# Side-chain substitutions in a minibinder against toxin CcdB

The site on the bacterial toxin CcdB posed a mixed chemical problem. Leucines and aromatic rings lay beside acidic side chains and exposed backbone, so a binder had to cover nonpolar surface without leaving polar groups buried and unpaired.

Target sequence: MARFDIYPNPIEPDRADFPFVLEIQSDLLYQFAERVCVPLARPGAFPGMTARFNPAIVVSHHTVHLHPLGIAVFLQSELRQSCNSAKAQMLEIETALDMLLRGY

Starting minibinder, 81 residues: SERERKIQRFLSHFGLDPNDPRARFLALIVALGTAARKRNREVVGDDPKLKALNERYRARQAAVIESAGYDADGAERAVNS

Predicted structure:
């Protein structure tokens, strides 16, 4: 498991609109059973997305959008095989998380 | 950074070692989760899909905080004080 790894969303009711979750915690998560994740929304899952707060992420040729407002904790045992990594988009993801904390 | 400031508030409030990775992990969960819950009430309104998702995810966060021995509401106040 590594920071910015992408997993199938382990919560079945959420998968239709939020098919994946993105791990945002640093390598210190290796020591713990818990992982901090942000769901990735399909296009049109909800109104009011912006490019800066909901940056687009490509997963296996599909586009999904970061949903920082859905930030959650998952157990490592719930996160199966990683589908992809968003590490190349680290700056965009960090900017969106900073917007969350500042209330923008 | 604002993230680091909120982390330090949590650590200071509970008298925790600023270099303890577990304490920093808990502080991060509280800071991000509290901000998300506040912003959800202001921006998302009553969208039932997003409310249901937020309730499931908030419960997961609270369970982790309380299992570590902290009051979830007190932790929220600490990072925003």
């Amino acid at each position: 498991m590594a920071r910015f790894d992408i997993y199938p969303n382990p919560i079945e009711p959420d998968r239709a609109d939020f098919p994946f979750v993105l791990e945002i915690q640093s390598d210190l998560l290796y020591q713990f059973a818990e992982r901090v994740c942000v769901p990735l929304a399909r296009p049109g899952a909800f109104p009011g997305m912006t490019a800066r707060f909901n940056p687009a992420i490509v997963v296996s040729h599909h586009t999904v959008h970061l949903h920082p407002l859905g930030i959650a904790v998952f157990l490592q045992s719930e996160l199966r095989q990683s589908c992809n990594s968003a590490k190349a988009q680290m700056l965009e993801i960090e900017t969106a998380l900073d917007m969350l904390l500042r209330g923008y | 950074s604002e993230r680091e400031r909120k982390i330090q508030r949590f650590l200071s409030h509970f008298g925790l070692d600023p270099n303890d990775p577990r304490a920093r992990f808990l502080a991060l969960i509280v800071a991000l989760g509290t901000a998300a819950r506040k912003r959800n009430r202001e921006v998302v309104g009553d969208d039932p899909k997003l409310k249901a998702l937020n309730e499931r995810y908030r419960a997961r966060q609270a369970a982790v905080i309380e299992s570590a021995g902290y009051d979830a509401d007190g932790a929220e106040r600490a990072v925003n004080s």

All structures and binding effects described here were computed and would need confirmation by experiment. Each candidate was built on the baseline, the best design up to that point, and its substitutions were carried forward only where stated.

## Leucine 50 to isoleucine

Leu50, in binder helix 3, rested against the target's Phe18 and Phe46. Should isoleucine be adopted, the prediction ran, the target would be held about equally tightly. The isomer touched both rings, suggesting that the branch point mattered little.

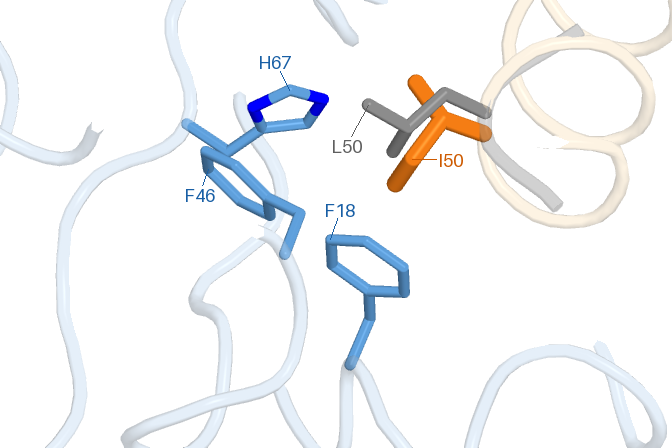
Leucine 50 to isoleucine, with the old side chain gray, the new one orange, and target Phe18, Phe46 and His67 blue. Throughout, dashed lines are the polar contacts of just the one model drawn; only those that persist from model to model count as bonds in the text.

## Arginine 60 to tyrosine

Arg60, in binder helix 3, touched target Ile11 and Phe74, hydrogen-bonded to the Val73 backbone and formed a salt bridge with Glu78. The computed binding call for tyrosine was a loss. The ring met target Val73 and Phe74 and hydrogen-bonded to Glu78, which probably could not replace the charge pairing and backbone bond. Binder Asn40 and Tyr57 also lost hydrogen bonds.

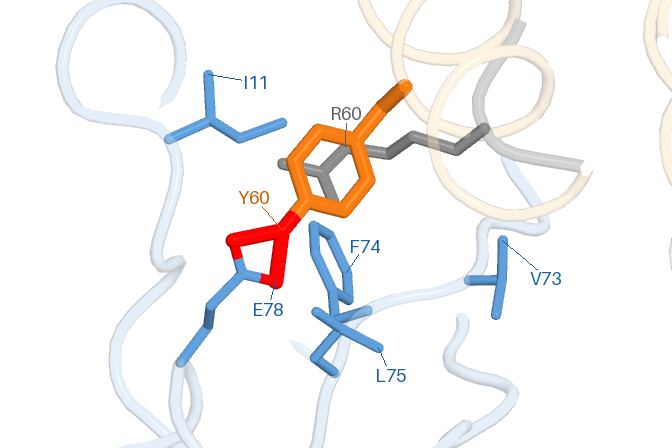
Arginine 60 to tyrosine, beside target Ile11, Val73, Phe74 and Glu78.

## Leucine 32 to isoleucine

Leu32, in binder helix 2, contacted target Ile71 and Leu101. Isoleucine at this position: predicted binding held roughly steady versus the baseline. Both contacts survived, so either aliphatic shape seemed adequate, although binder Ala36 and Arg39 gave up some contact.

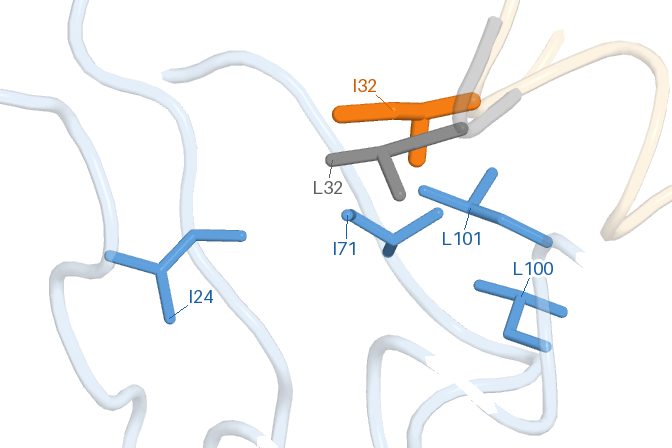
Leucine 32 to isoleucine, near target Ile71, Leu100 and Leu101.

## Leucine 50 to valine

Binder Leu50, which lay against target Phe18 and Phe46, was shortened. With valine in place, the modelled target was engaged about as well as by the baseline. Valine reached only Phe46, and other contacts were both gained and lost, suggesting that touching Phe18 from here was dispensable.

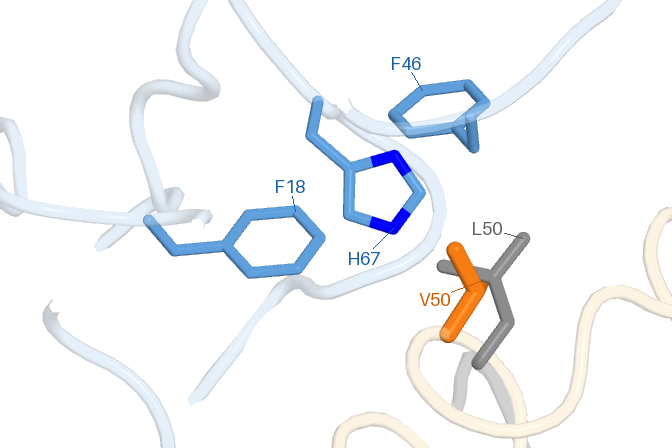
Leucine 50 to valine, with target Phe18, Phe46 and His67.

## Arginine 22 to tyrosine, alanine 36 to tryptophan, asparagine 40 to isoleucine and leucine 53 to aspartate

In binder helix 2, Arg22 met target Phe32 and Glu34, Ala36 touched target Leu69 and Leu100, and Asn40 bonded to the Leu69 backbone. Leu53, in helix 3, touched target Phe18. When it came to this combination, predicted binding got far worse.

The binder could not be placed reliably, leaving no contacts to interpret. Tryptophan may have overfilled the space around alanine, or aspartate may have put charge against a nonpolar ring, but neither was tested alone.

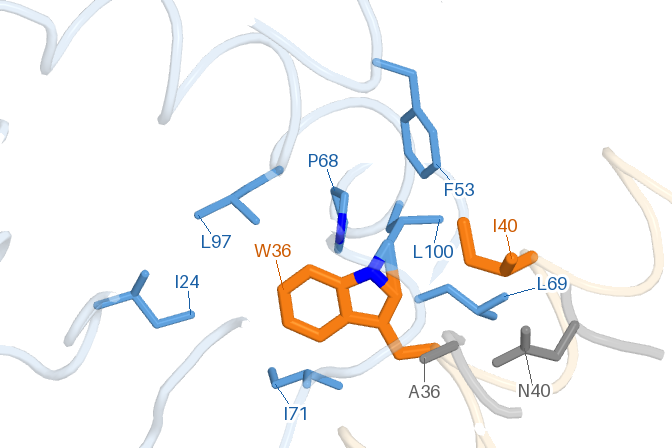
Alanine 36 to tryptophan and asparagine 40 to isoleucine, near target Leu69, Ile71 and Leu100.

## Tyrosine 57 to asparagine

Tyr57, in binder helix 3, lay among target Ile11, Pro39, Gly70, Ala72 and Phe74 and hydrogen-bonded to Asp14. On evaluation, the asparagine candidate was predicted to bind more strongly than the baseline, and it was carried forward.

Asn57 kept the contact with target Ala72 and hydrogen-bonded to the Gly70 backbone. Binder Leu53 and Arg56 also reached target Asp14 and Pro13, respectively. The short amide may have satisfied a backbone group while letting its neighbors settle closer, outweighing the ring's broader contact.

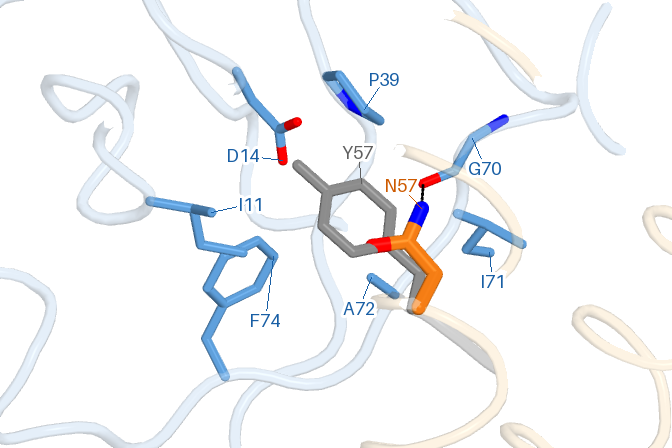
Tyrosine 57 to asparagine, among target Asp14, Gly70, Ala72 and Phe74.

## Arginine 60 to isoleucine

Binder Arg60 still engaged target Ile11, Glu78 and the Val73 backbone. Were isoleucine adopted, the target was expected to be held more weakly. Ile60 touched only Val73. Like tyrosine, it lacked the salt bridge and backbone bond, which pointed to a need for arginine's reach, charge and hydrogen-bond donors.

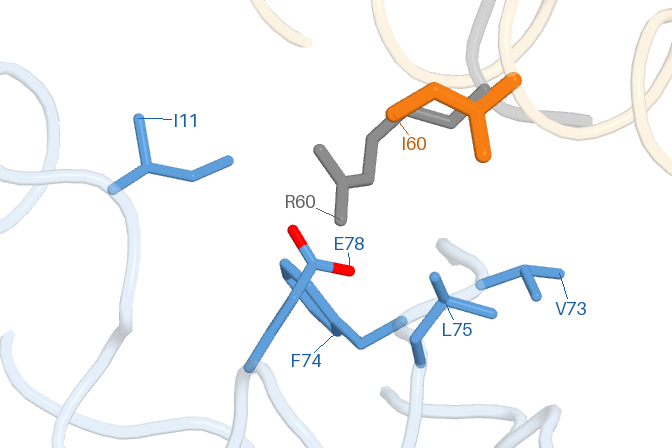
Arginine 60 to isoleucine, with target Ile11, Val73 and Glu78.

## Alanine 31 to leucine

Ala31, in binder helix 2, only grazed target Leu101. The computed call for leucine was essentially no change. It made no lasting contact, so the added nonpolar surface apparently found no partner.

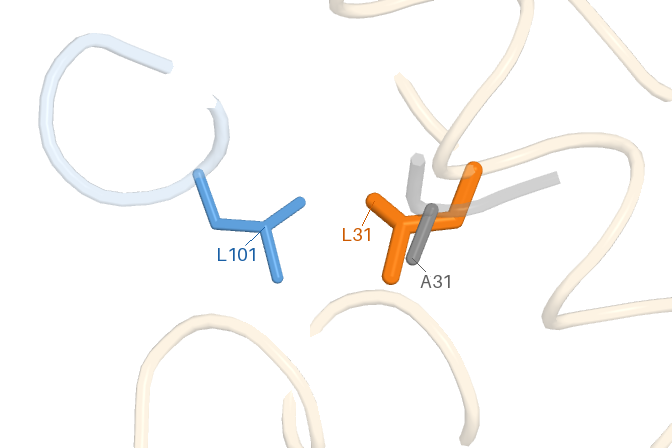
Alanine 31 to leucine, near target Leu101.

## Asparagine 40 to isoleucine

Binder Asn40 touched target Leu69 and hydrogen-bonded to its backbone. Isoleucine on its own: modelled binding stayed near the baseline. It kept the contact without the hydrogen bond, which therefore seemed to offer little net benefit.

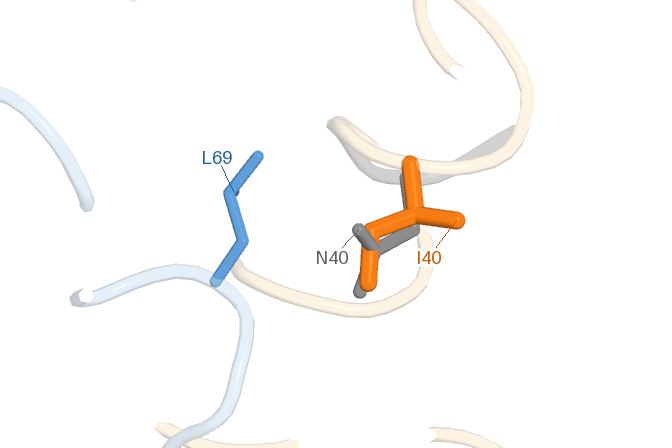
Asparagine 40 to isoleucine, beside target Leu69.

## Proline 21 to valine, alanine 35 to isoleucine, asparagine 40 to methionine and asparagine 57 to tryptophan

Binder Pro21 touched target Phe32, and binder Ala35 touched target Leu100 and Leu101. The two asparagines bonded to the target backbone at Leu69 and Gly70. With all four substitutions in place, predicted engagement about matched the baseline.

The binder shifted on the target. Its Val21 kept the proline's contact and Ile35 had no stable partner. Met40 met target Phe46, His67 and Leu69, while Trp57 touched target Pro39, His67 and Gly70 and bonded to Asp14. A large ring thus fitted at position 57 in this setting, though gains and losses may have cancelled.

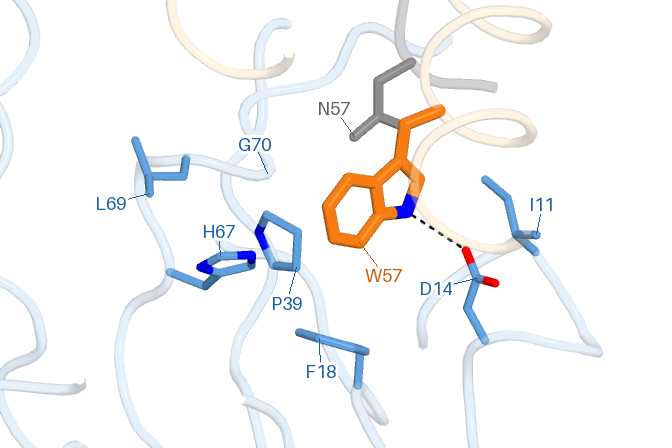
Asparagine 57 to tryptophan, among target Asp14, Pro39, His67 and Gly70.

## Arginine 22 to tyrosine

Binder Arg22 lay against target Phe32 and formed a salt bridge with Glu34. As for tyrosine, predicted binding stayed about where it was. The ring kept the Phe32 contact and hydrogen-bonded to Glu34, so charge appeared less important here than at binder position 60.

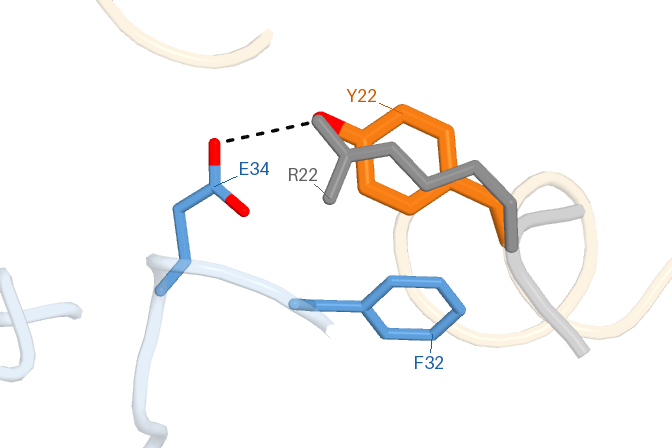
Arginine 22 to tyrosine, with target Phe32 and Glu34.

## Valine 44 to tyrosine

Val44, in binder helix 2, had no consistent contact with the target. Once evaluated, the tyrosine candidate was predicted to bind more strongly and became the baseline. Tyr44 reached the target's loop residues Phe46, His67 and Leu69, and binder Val43 also met Leu69. The longer aromatic side chain probably covered a largely nonpolar patch beyond valine's reach.

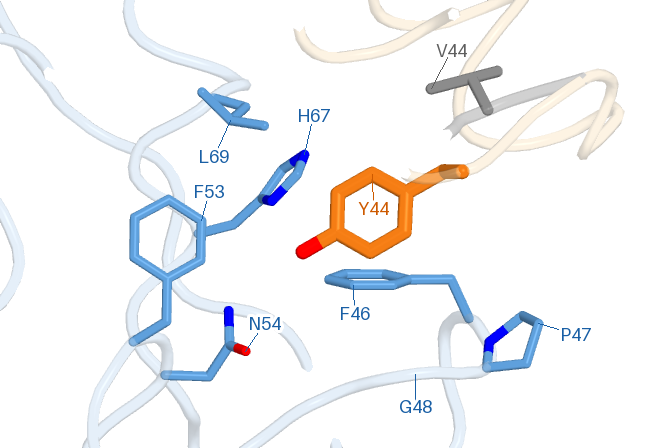
Valine 44 to tyrosine, near target Phe46, Pro47, His67 and Leu69.

## Leucine 53 to arginine

Binder Leu53 touched target Asp14 and Phe18. Should arginine replace it, the target would be held about as tightly, according to the prediction. Arg53 stayed against Asp14 without a salt bridge, left Phe18 and hydrogen-bonded to target His67, apparently an even trade.

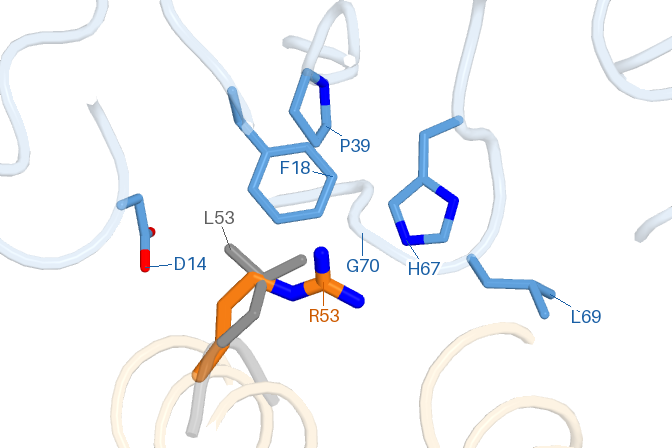
Leucine 53 to arginine, beside target Asp14, Phe18 and His67.

## Phenylalanine 25 to tryptophan

Phe25, in binder helix 2, sat among target Gln25, Leu29, Phe32, Glu34 and Val36. The modelled call for tryptophan was no appreciable change. The indole hydrogen-bonded to target Gln25 and reached Val73 but left Leu29, while binder residues 43, 44 and 50 lost contacts. Either ring seemed to suit this patch.

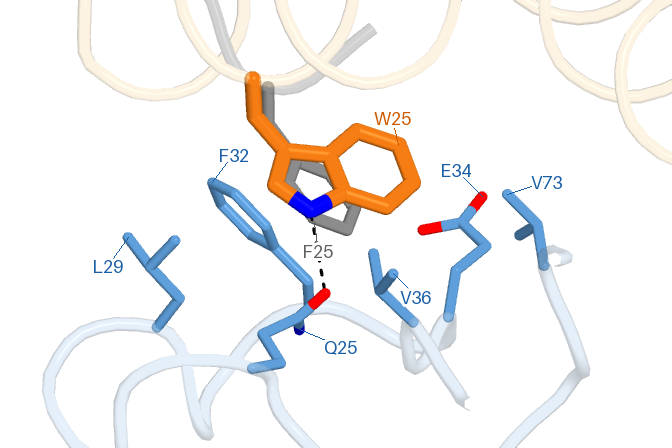
Phenylalanine 25 to tryptophan, among target Gln25, Leu29, Phe32 and Val73.

## Proline 21 to leucine, alanine 35 to threonine, leucine 50 to alanine and glutamine 61 to serine

In this baseline, binder Pro21 only brushed target Gln31 and Phe32, as Ala35 did target Tyr104 and Gln61 did target Val73. Binder Leu50 contacted target Phe46 and His67. The four together: predicted binding improved over the baseline, and all were carried forward.

Leu21 settled against target Leu29 and Phe32, and Thr35 against target Leu100, while Ala50 and Ser61 made only marginal contact. Binder Tyr44 left target His67 but gained Pro47 and a hydrogen bond to its backbone. Better nonpolar coverage or a better-seated tyrosine could explain the gain, but no single substitution could be credited.

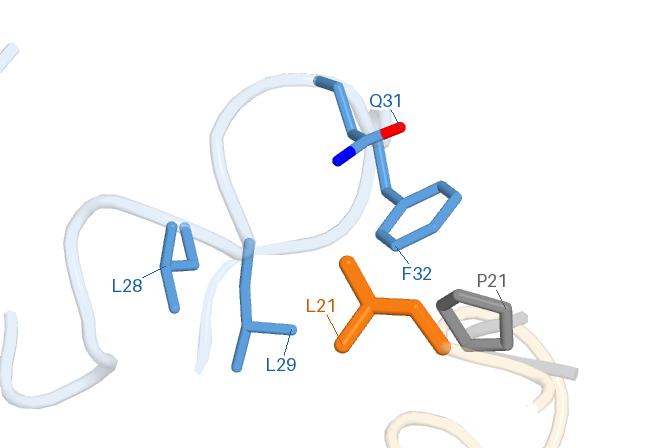
Proline 21 to leucine, near target Leu28, Leu29, Gln31 and Phe32.

## Glutamate 2 to proline

Glu2, at the start of binder helix 1, scarcely reached target Leu101. With proline in place, computed engagement remained comparable to the baseline. Contact stayed marginal, and proline was probably tolerated because a helix's first turn does not need the backbone hydrogen it lacks.

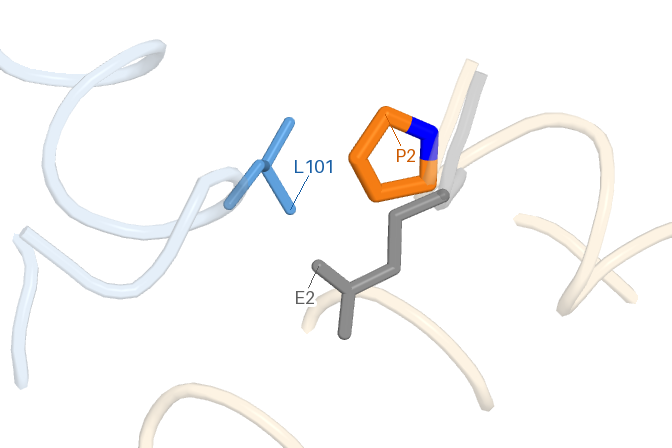
Glutamate 2 to proline, near target Leu101.

## Leucine 53 to arginine, alongside Ala50

Binder Leu53 now touched only target Phe18. When it came to arginine in this setting, predicted binding again hardly moved. Arg53 lay against target Asp14 and Phe18, its aliphatic stem plausibly standing in for leucine.

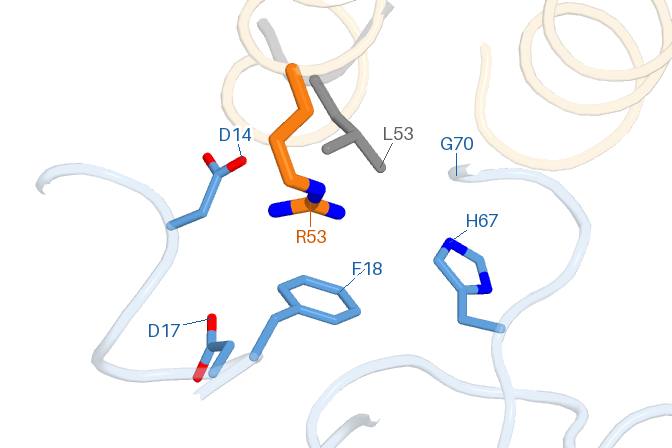
Leucine 53 to arginine, with target Asp14, Asp17 and Phe18.

## Asparagine 40 to leucine

Binder Asn40 by now only skimmed target Leu69. On evaluation, the leucine candidate was predicted to bind about as strongly as the baseline. Leu40 contacted Leu69 as binder Val43 and Tyr44 lost it, suggesting that coverage was merely redistributed.

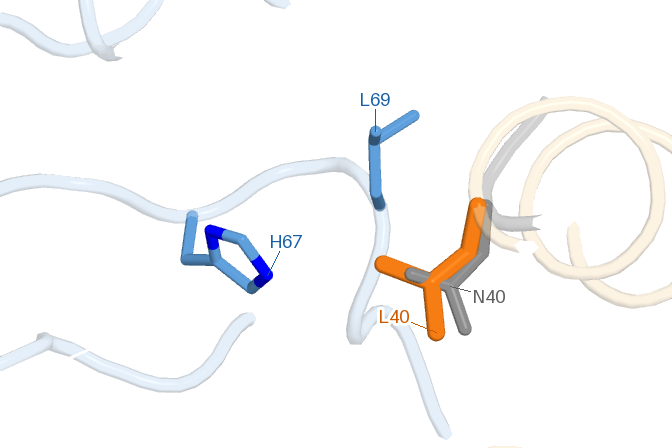
Asparagine 40 to leucine, beside target His67 and Leu69.

## Leucine 32 to isoleucine, alongside Thr35

Binder Leu32 still rested on target Ile71 and Leu101. Were isoleucine adopted here, the expected hold on the target would be about the same. Both contacts persisted, although binder Thr35 lost target Leu100, and the isomers again appeared interchangeable.

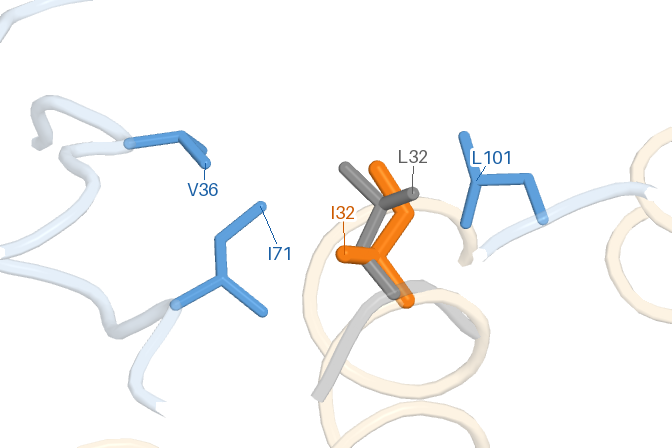
Leucine 32 to isoleucine, with target Val36, Ile71 and Leu101.

## The resulting design and the preferences of the site

The best design overall combined tyrosine 57 to asparagine and valine 44 to tyrosine with the joint substitution of proline 21 to leucine, alanine 35 to threonine, leucine 50 to alanine and glutamine 61 to serine. It was predicted to bind far better than the start, with a confidently modelled interface.

Final sequence: SERERKIQRFLSHFGLDPNDLRARFLALIVALGTTARKRNREVYGDDPKAKALNERNRARSAAVIESAGYDADGAERAVNS

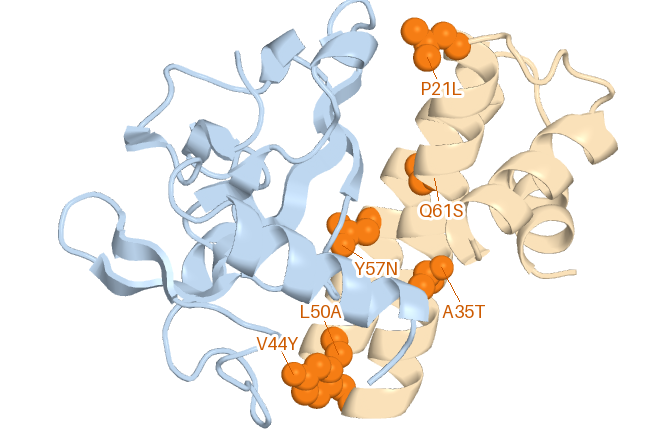
The final complex, with the target pale blue, the binder pale orange and side chains that differ from the start as orange spheres.

The predictions favored a largely nonpolar face on binder helix 2. It carried an aromatic ring at position 25, leucine or isoleucine at 32, and tyrosine at 44 to reach target Phe46, Pro47 and Leu69. Binder Leu21 and Thr35 extended this face, though they were supported only as a group with Ala50 and Ser61.

On binder helix 3, the predictions favored well-placed polar groups: asparagine at 57 for the target's Gly70 backbone, and arginine at 60 for its Glu78 and Val73 backbone. Binder Lys49 and Arg56 paired with target Asp17 and Asp14 but were never varied.

The predictions argued against replacing binder Arg60 with tyrosine or isoleucine, and against the combination containing Trp36 and Asp53, the likelier culprits because its other substitutions were tolerated singly on a later baseline. The single substitutions at binder positions 2, 22, 31, 40, 50 and 53 changed predicted binding little. Added bulk was most clearly favored at position 44, where it gave an idle side chain a target surface to cover.